# Mutating a minibinder against peptidoglycan-associated lipoprotein

Our target is peptidoglycan-associated lipoprotein from Pseudomonadota.

Target sequence: MKFKVFGALGLALVLAACSNGNTNKGDSNGAGAVAQEAGPTPGSEADLVANVGDRIFYELNQSQLSEEARATLDKQVAWLAKYPQVSIQVAGNCDDRGTEEYNIALGQRRANAARDYLVAKGVSASRITTISYGKDRPTADGDDEQSWAQNRNAITSVR

Starting minibinder sequence: SEEVERRAEDLFIDYQNAAFREFKDRLREQGGSLDSAALDSFQRIMELLYERFMEVVREAEAAQ

Backbone model:
């Protein structure tokens, strides 16, 4: 009788962490570590970063959109349709190989490629501005492929 | 392999930097300037060349 109940606990359970729920209910989300909530304000840049994805990546010397980049931009399209009052800026960036003049122009081509995709999917061009920072705003500071891949990007922010 | 592709990338970047300096010099000699249209044209050419160059590198590796 009582022991059956306790036997269940030996499990906890933990896991699940979860449990129960419901017992643990989900209920009792006790685990409270409940960090639910306080999510970013809908339609904000924090919302875009947390729930959609603010950036796409490029290969060396390229401005064409990969399949993964298109998937991220498709999420941005849906998000922009949900919040029609939002305007964005797309900033194009490069890794640090090559000259500054070249990389400013490459960054602009990257930003334009992302913008053109968004427009082709129905986002009004008036809601999008573009800029290039060339190689001047790196996300990562290393001199290796891992860092360079992180720096070849186009980043969407809310204006 | 990663090693071969990375060396190929390094070679292409060296070529691109040299080609870009030459492109700028020839524009200046002809009385032109390095405006956004000239930069865009140069980069479209470099993008196409890079794609073909890396295709050749990968084909050569696959034939090994």
């Amino acid at each position: 009788m009582k022991f059956k109940v306790f036997g269940a606990l030996g499990l906890a359970l933990v896991l699940a962490a979860c449990s129960n729920g419901n017992t643990n209910k989900g209920d009792s989300n006790g685990a409270g570590a409940v960090a639910q909530e306080a999510g970013p304000t809908p339609g904000s840049e924090a919302d875009l970063v947390a729930n959609v994805g603010d950036r796409i990546f490029y290969e060396l010397n390229q401005s064409q959109l990969s399949e993964e980049a298109r998937a991220t931009l498709d999420k941005q399209v849906a998000w922009l349709a949900k919040y029609p009052q939002v305007s964005i800026q797309v900033a194009g960036n490069c890794d640090d190989r090559g000259t500054e003049e070249y990389n400013i122009a490459l960054g602009q081509r990257r930003a334009n490629a992302a913008r053109d995709y968004l427009v082709a999917k129905g986002v009004s061009a008036s809601r999008i501005t573009t800029i290039s920072y060339g190689k001047d705003r790196p996300t990562a500071d290393g001199d290796d492929e891992q860092s360079w891949a992180q720096n070849r990007n186009a980043i969407t922010s809310v204006r | 392999s990663e090693e071969v592709e990375r060396r190929a990338e390094d070679l292409f970047i060296d070529y691109q930097n040299a080609a870009f300096r030459e492109f700028k010099d020839r524009l200046r000699e002809q009385g032109g300037s390095l405006d956004s249209a000239a930069l865009d044209s140069f980069q479209r050419i470099m993008e196409l060349l890079y794609e073909r160059f890396m295709e050749v590198v990968r084909e050569a590796e696959a034939a090994q």

Every structure we discuss, and every gain, loss or tie, is computed rather than measured.

## Trial 1: F20→K

We begin on the binder's first helix with F20→K. The phenylalanine rests against the target's E101 and Y102. Predicted binding strength for this variant seems lower than for the starting design, our baseline. No reliable pose emerges, so we keep F20. Lysine could in principle pair with E101, but this patch probably prefers a broad, nonpolar ring.

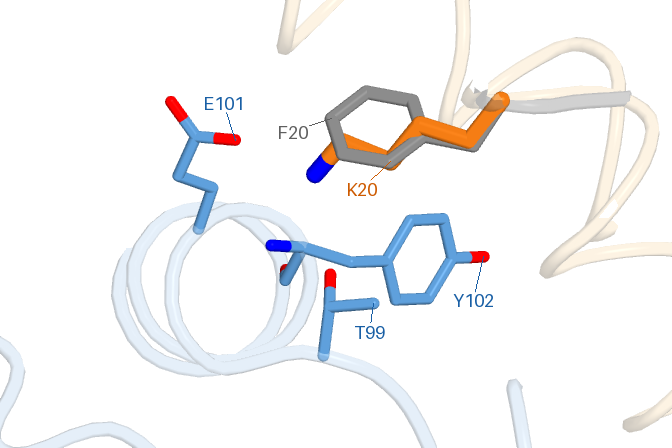
F20→K is laid onto the earlier pose, with the old side chain gray, the new one orange, and target residues T99, E101 and Y102 blue. In every panel, a dashed line is a polar contact in that particular model; the text goes by what most predictions agree on, which may be fewer bonds.

## Trial 2: N17→D

N17→D puts a negative charge on the first helix, where asparagine just grazes the target's G98 and T99. For this variant, we'd expect binding to be stronger than the baseline's, so we carry D17 forward. The aspartate touches that loop just as lightly, while the binder's E47 gains a backbone hydrogen bond to the target's Q62. The local contacts don't explain the improvement.

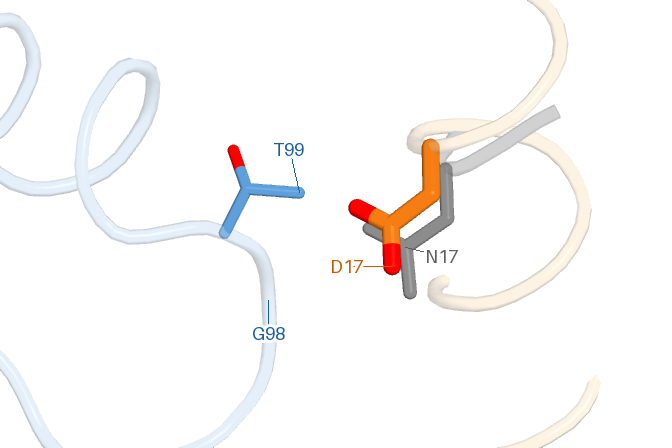
N17→D appears beside the target's G98 and T99.

## Trial 3: E47→Y and Y50→E

Now we move to the second helix for E47→Y and Y50→E. E47 hydrogen-bonds with the target's Q62 and S63 and forms a salt bridge with its R109; Y50 lies against the target's L60 and N61. Together, the mutations greatly weaken predicted binding, and we discard them. The variant has no dependable pose. Exchanging an acid and a ring may mismatch both sites, but we can't divide the blame.

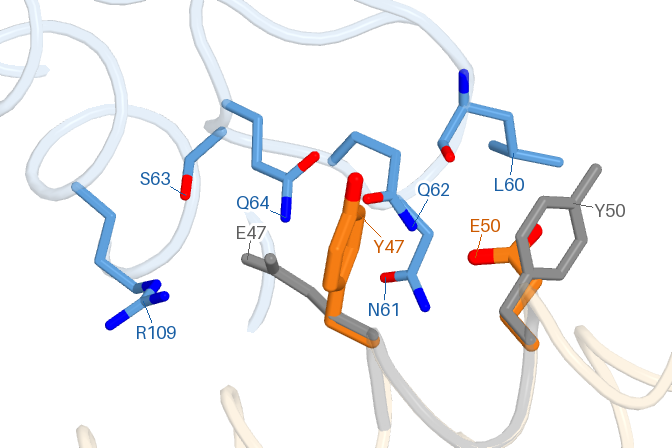
E47→Y and Y50→E are overlaid on the earlier pose, near the target's L60 through Q64 and R109.

## Trial 4: Q43→R

Q43→R changes a second-helix glutamine that hydrogen-bonds to the backbone of the target's Y102 and nestles among Y102, A105, L106 and R109. Computed binding strength seems far lower than for the baseline, so Q43 stays. We get no trustworthy pose. Arginine plausibly crowds this site, and it would bring positive charge close to the target's R109.

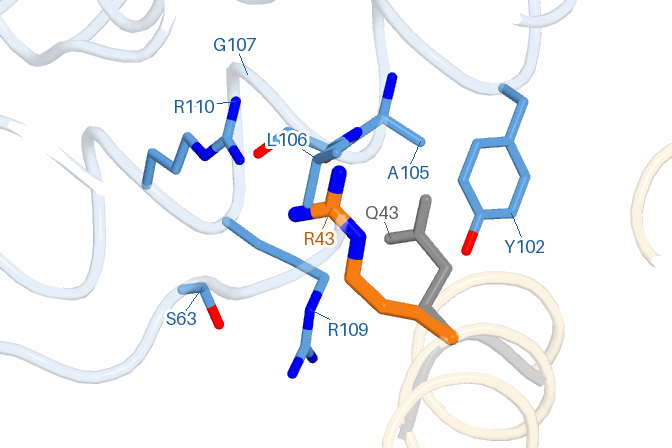
Q43→R is placed on the earlier pose, among target residues including Y102, A105, L106 and R109.

## Trial 5: E9→D and F12→R

Back on the first helix, we have E9→D with F12→R. E9 touches the target's L60 and forms a salt bridge with its R97, close to its like-charged E145. F12 only brushes the target's N61. We'd expect this variant to bind much more weakly than the baseline, which stands. Its placement is uncertain. The shorter acid may lose reach, or the arginine may be unwelcome; the pair doesn't tell us which.

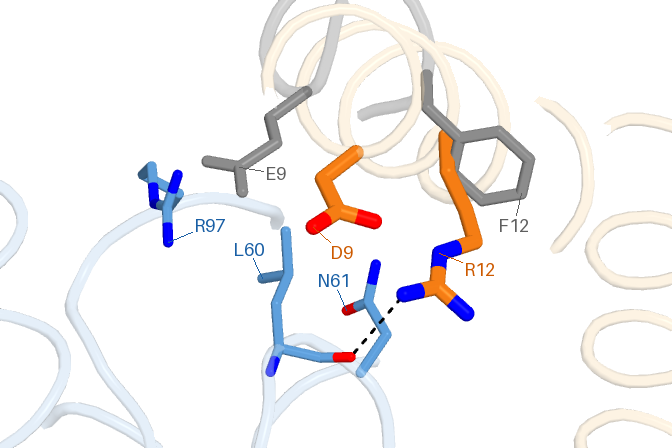
E9→D and F12→R are shown with the target's L60, N61 and R97.

## Trial 6: I13→F

I13→F enlarges a first-helix side chain that sits against the target's L60 and R97. The mutation sharply weakens modelled binding, and we keep isoleucine. No convincing pose comes back. Both residues are hydrophobic, so the likely problem is shape: a rigid ring may not fit where a compact, branched chain does.

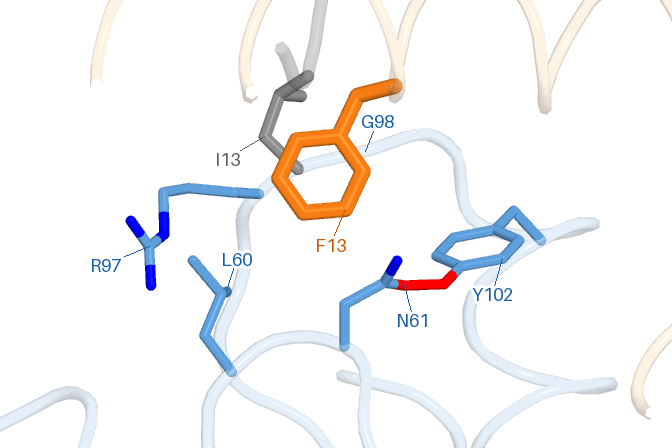
I13→F is drawn with the target's L60, N61, R97, G98 and Y102.

## Trial 7: Q16→N

Q16→N shortens a first-helix amide that hydrogen-bonds to the target's N61 and Y102 and leans on that tyrosine. Predicted binding strength seems about level with the baseline, which we retain. Asparagine keeps its interactions with Y102 but loses the bond to N61. The binder's Y50 also leaves N61, while its E47 gains packing against the target's S63. The bond from position 16 to N61 therefore looks dispensable.

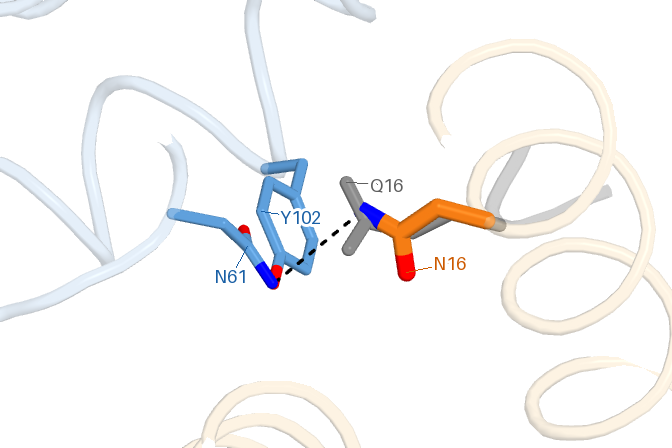
Q16→N appears with the target's N61 and Y102.

## Trial 8: E47→T

E47→T replaces the second-helix glutamate that engages the target's Q62, S63 and R109. For this variant, we'd expect binding to be far weaker than the baseline's, so E47 remains. We have no reliable pose to inspect. Threonine can hydrogen-bond, but it is short and neutral, and probably can't connect the target's loop to R109 as glutamate does.

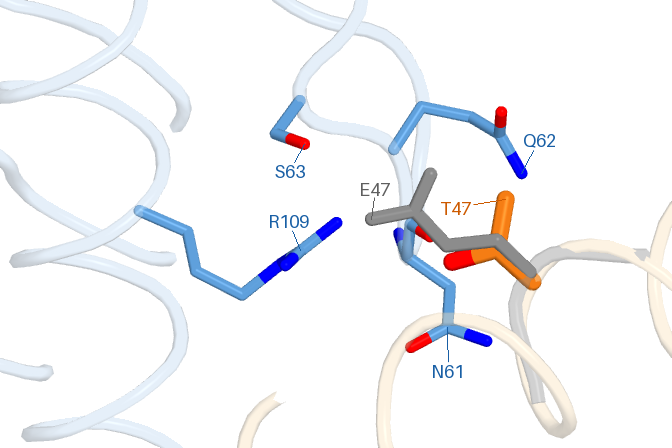
E47→T is superimposed on the earlier pose, beside the target's N61, Q62, S63 and R109.

## Trial 9: E9→Q and Q16→M

Here E9→Q and Q16→M arrive together on the first helix. E9 contacts the target's L60 and R97 near its acidic E145, and Q16 hydrogen-bonds to the target's N61 and Y102. The pair strengthens predicted binding, and both join D17 in the baseline.

Q9 still rests on L60, shedding both the salt bridge to R97 and the like-charge encounter with E145. M16 lies against Y102 without the hydrogen bonds, and the binder's Y50 loses contact with N61. Less repulsion could help, as could a more nonpolar neighbour for the tyrosine, but we can't credit either mutation alone.

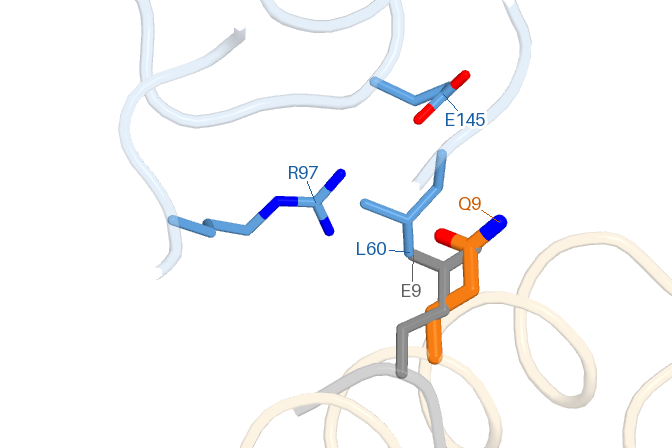
E9→Q is shown with the target's L60, R97 and E145.

## Trial 10: D10→V

D10→V removes a first-helix acid that makes only glancing contact with the target's R97. Modelled binding strength seems lower than for the baseline, so we keep D10. Valine finds no consistent partner on the target. Charges attract even without close contact, so the aspartate may offer R97 more than its light touch suggests.

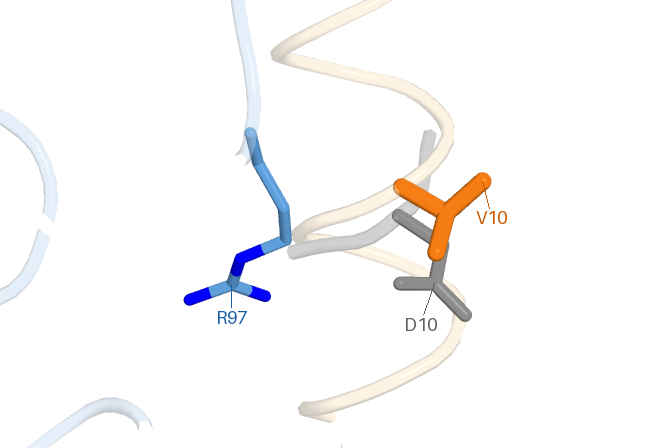
D10→V is drawn with the target's R97.

## Trial 11: Y50→L

Y50→L takes away a second-helix ring that now lies against the target's L60 and Q62. We'd expect binding to be much weaker than the baseline's, and Y50 stays.

Leucine keeps only L60. The binder's D10 gains a salt bridge to the target's R97, and the binder's D17 engages the target's G98 and T99. Meanwhile, binder residue Q43 loses its hold on the target's Y102 and A105. Perhaps the larger ring helps seat the whole second helix.

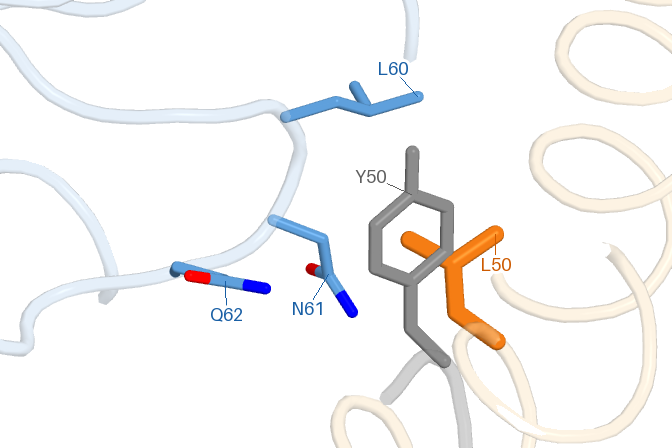
Y50→L appears beside the target's L60, N61 and Q62.

## Trial 12: F12→S and F20→N

F12→S and F20→N exchange first-helix rings for small polar groups. F12 skims the target's N61, while F20 covers its E101 and Y102. The mutations severely weaken computed binding, and neither is kept. No clear pose emerges. Losing F20 is a plausible cause, given trial 1, although F12→S may contribute too.

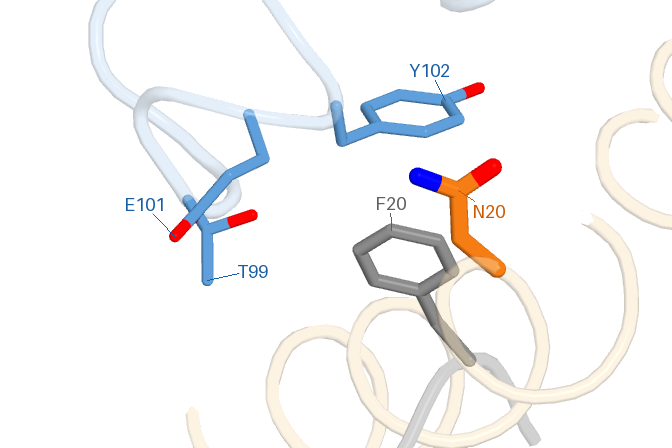
F20→N is shown with the target's T99, E101 and Y102.

## Trial 13: E47→N

E47→N puts a neutral amide on the second helix. The glutamate currently bonds with the target's Q62, with both backbone and side chain of S63, and with R109. Predicted binding strength seems far lower than for the baseline, which is unchanged. We can't place the variant with confidence. Like threonine, asparagine gives up both length and charge, and either loss could matter.

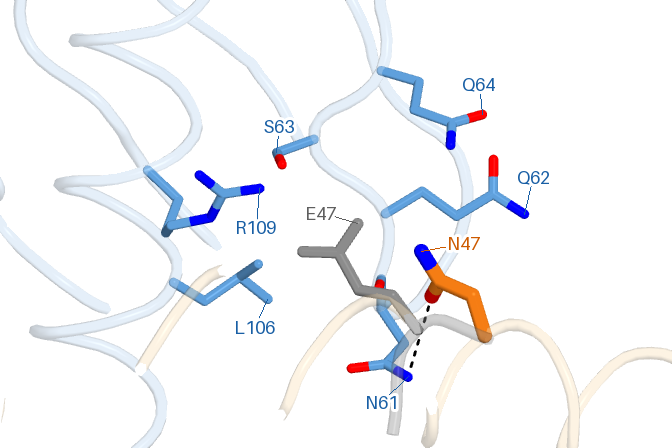
E47→N is drawn with the target's N61 through Q64, L106 and R109.

## Trial 14: E47→D

E47→D keeps the negative charge while shortening that same link to the target's Q62, S63 and R109 by one carbon. For this variant, we'd expect binding to be far weaker than the baseline's, so we hold on to glutamate. Again the pose is uncertain. Charge alone apparently isn't enough: the side chain probably needs glutamate's reach, and aspartate is also less comfortable in a helix.

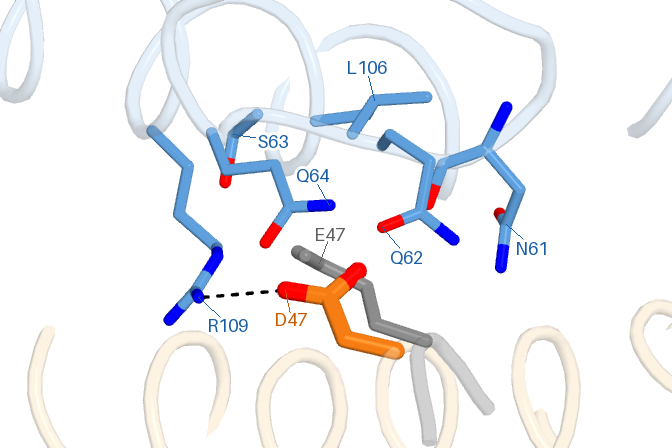
E47→D appears with the target's N61 through Q64, L106 and R109.

## Trial 15: E51→A

One turn along the second helix, E51→A removes a side chain that hydrogen-bonds to the target's Q64. The mutation leaves predicted binding essentially unchanged, and we don't adopt it. Alanine just brushes the target's Q62, and the binder's Y50 regains contact with the target's N61. The lost bond seems to be worth little, perhaps because water can replace it.

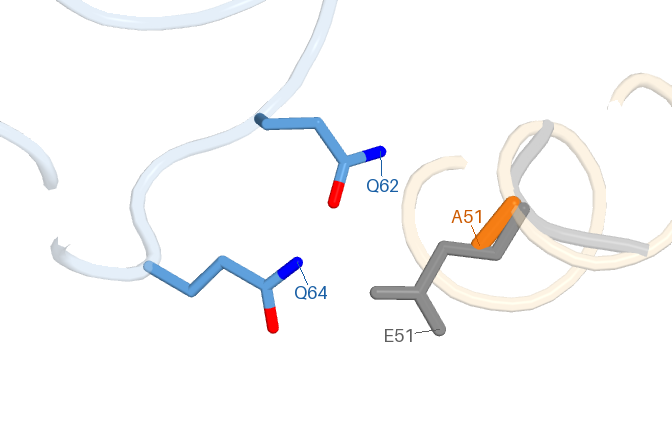
E51→A is shown beside the target's Q62 and Q64.

## Trial 16: Q43→R

Q43→R returns, now in a binder carrying Q9 and M16. The glutamine still sits among the target's Y102, A105, L106 and R109, bonded to the Y102 backbone. Computed binding strength seems far lower than for the baseline, and we drop the variant. As before, there is no credible pose, consistent with a local problem of bulk or charge that the first-helix mutations don't relieve.

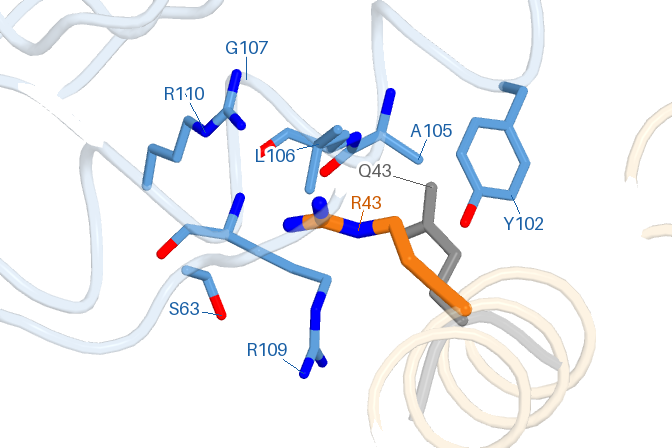
Q43→R is laid onto the earlier pose, near target residues including Y102, A105, L106 and R109.

## Trial 17: Q43→V

Q43→V puts a small, branched side chain at that same site, where glutamine bonds to the target's Y102 backbone and touches Y102, A105, L106 and R109. The mutation greatly strengthens predicted binding, and V43 enters the baseline.

Valine gives up the hydrogen bond and A105 but fits against Y102, L106 and R109. The binder's D40 and R44 now press against R109, and its M46 against Y102, though its Y50 leaves the target's Q62. A compact nonpolar residue probably lets the helices settle closer, which would also explain arginine's poor showing.

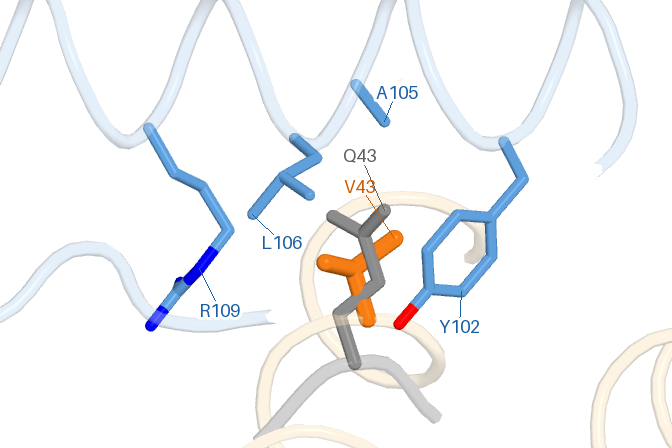
Q43→V is drawn among the target's Y102, A105, L106 and R109.

## Trial 18: Y50→H

Y50→H offers a smaller, more polar ring where the second helix now meets the target's L60 and N61. We'd expect binding to be weaker than the baseline's, so tyrosine stays.

Histidine keeps both neighbours and adds a hydrogen bond to N61, and the binder's E47 gains contact with the target's L106. However, the binder's M46 loses its backbone bond to N61, and its R6 parts from the target's W148 and like-charged R97. As with leucine, contacts shift well beyond the mutation, suggesting that tyrosine's size helps position the binder.

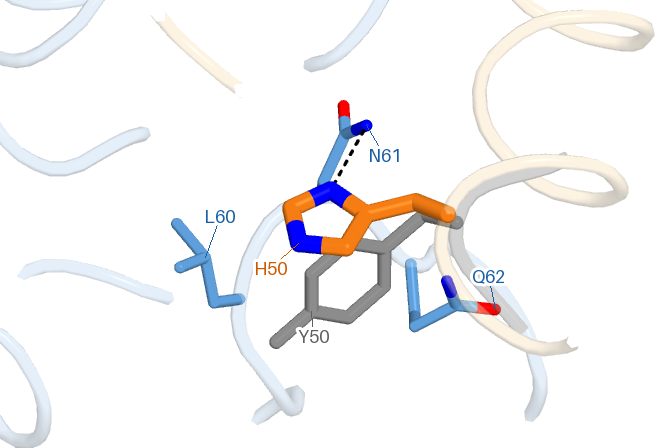
Y50→H appears with the target's L60, N61 and Q62.

## What the predictions favor

Our best design carries E9→Q, Q16→M, N17→D and Q43→V. It has a confidently modelled interface and is predicted to bind far more strongly than the starting design.

Final sequence: SEEVERRAQDLFIDYMDAAFREFKDRLREQGGSLDSAALDSFVRIMELLYERFMEVVREAEAAQ

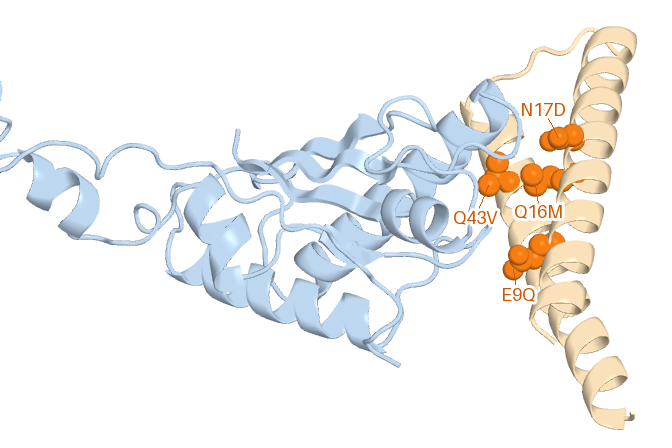
The whole final complex shows the target in pale blue, the binder in pale orange, and side chains that differ from the start as orange spheres.

So what does this target want? On the binder's second helix, the predictions favor a compact hydrophobic residue at 43, against the target's Y102, L106 and R109. They favor glutamate at 47, reaching the target's Q62, S63 and R109, and tyrosine at 50, against its L60 and N61.

On the first helix, they favor isoleucine at 13, beside the target's L60 and R97, and phenylalanine at 20, against its E101 and Y102. Aspartates are preferred at binder positions 10 and 17, despite their light contacts. Glutamine at 9 and methionine at 16 are supported only as a pair, and the hydrogen bonds from 16 and 51 look optional.

The predictions warn us away from arginine at 43, a shorter side chain at 47 even if it is acidic, a bulky ring at 13, and giving up the phenylalanine at 20 or the tyrosine at 50.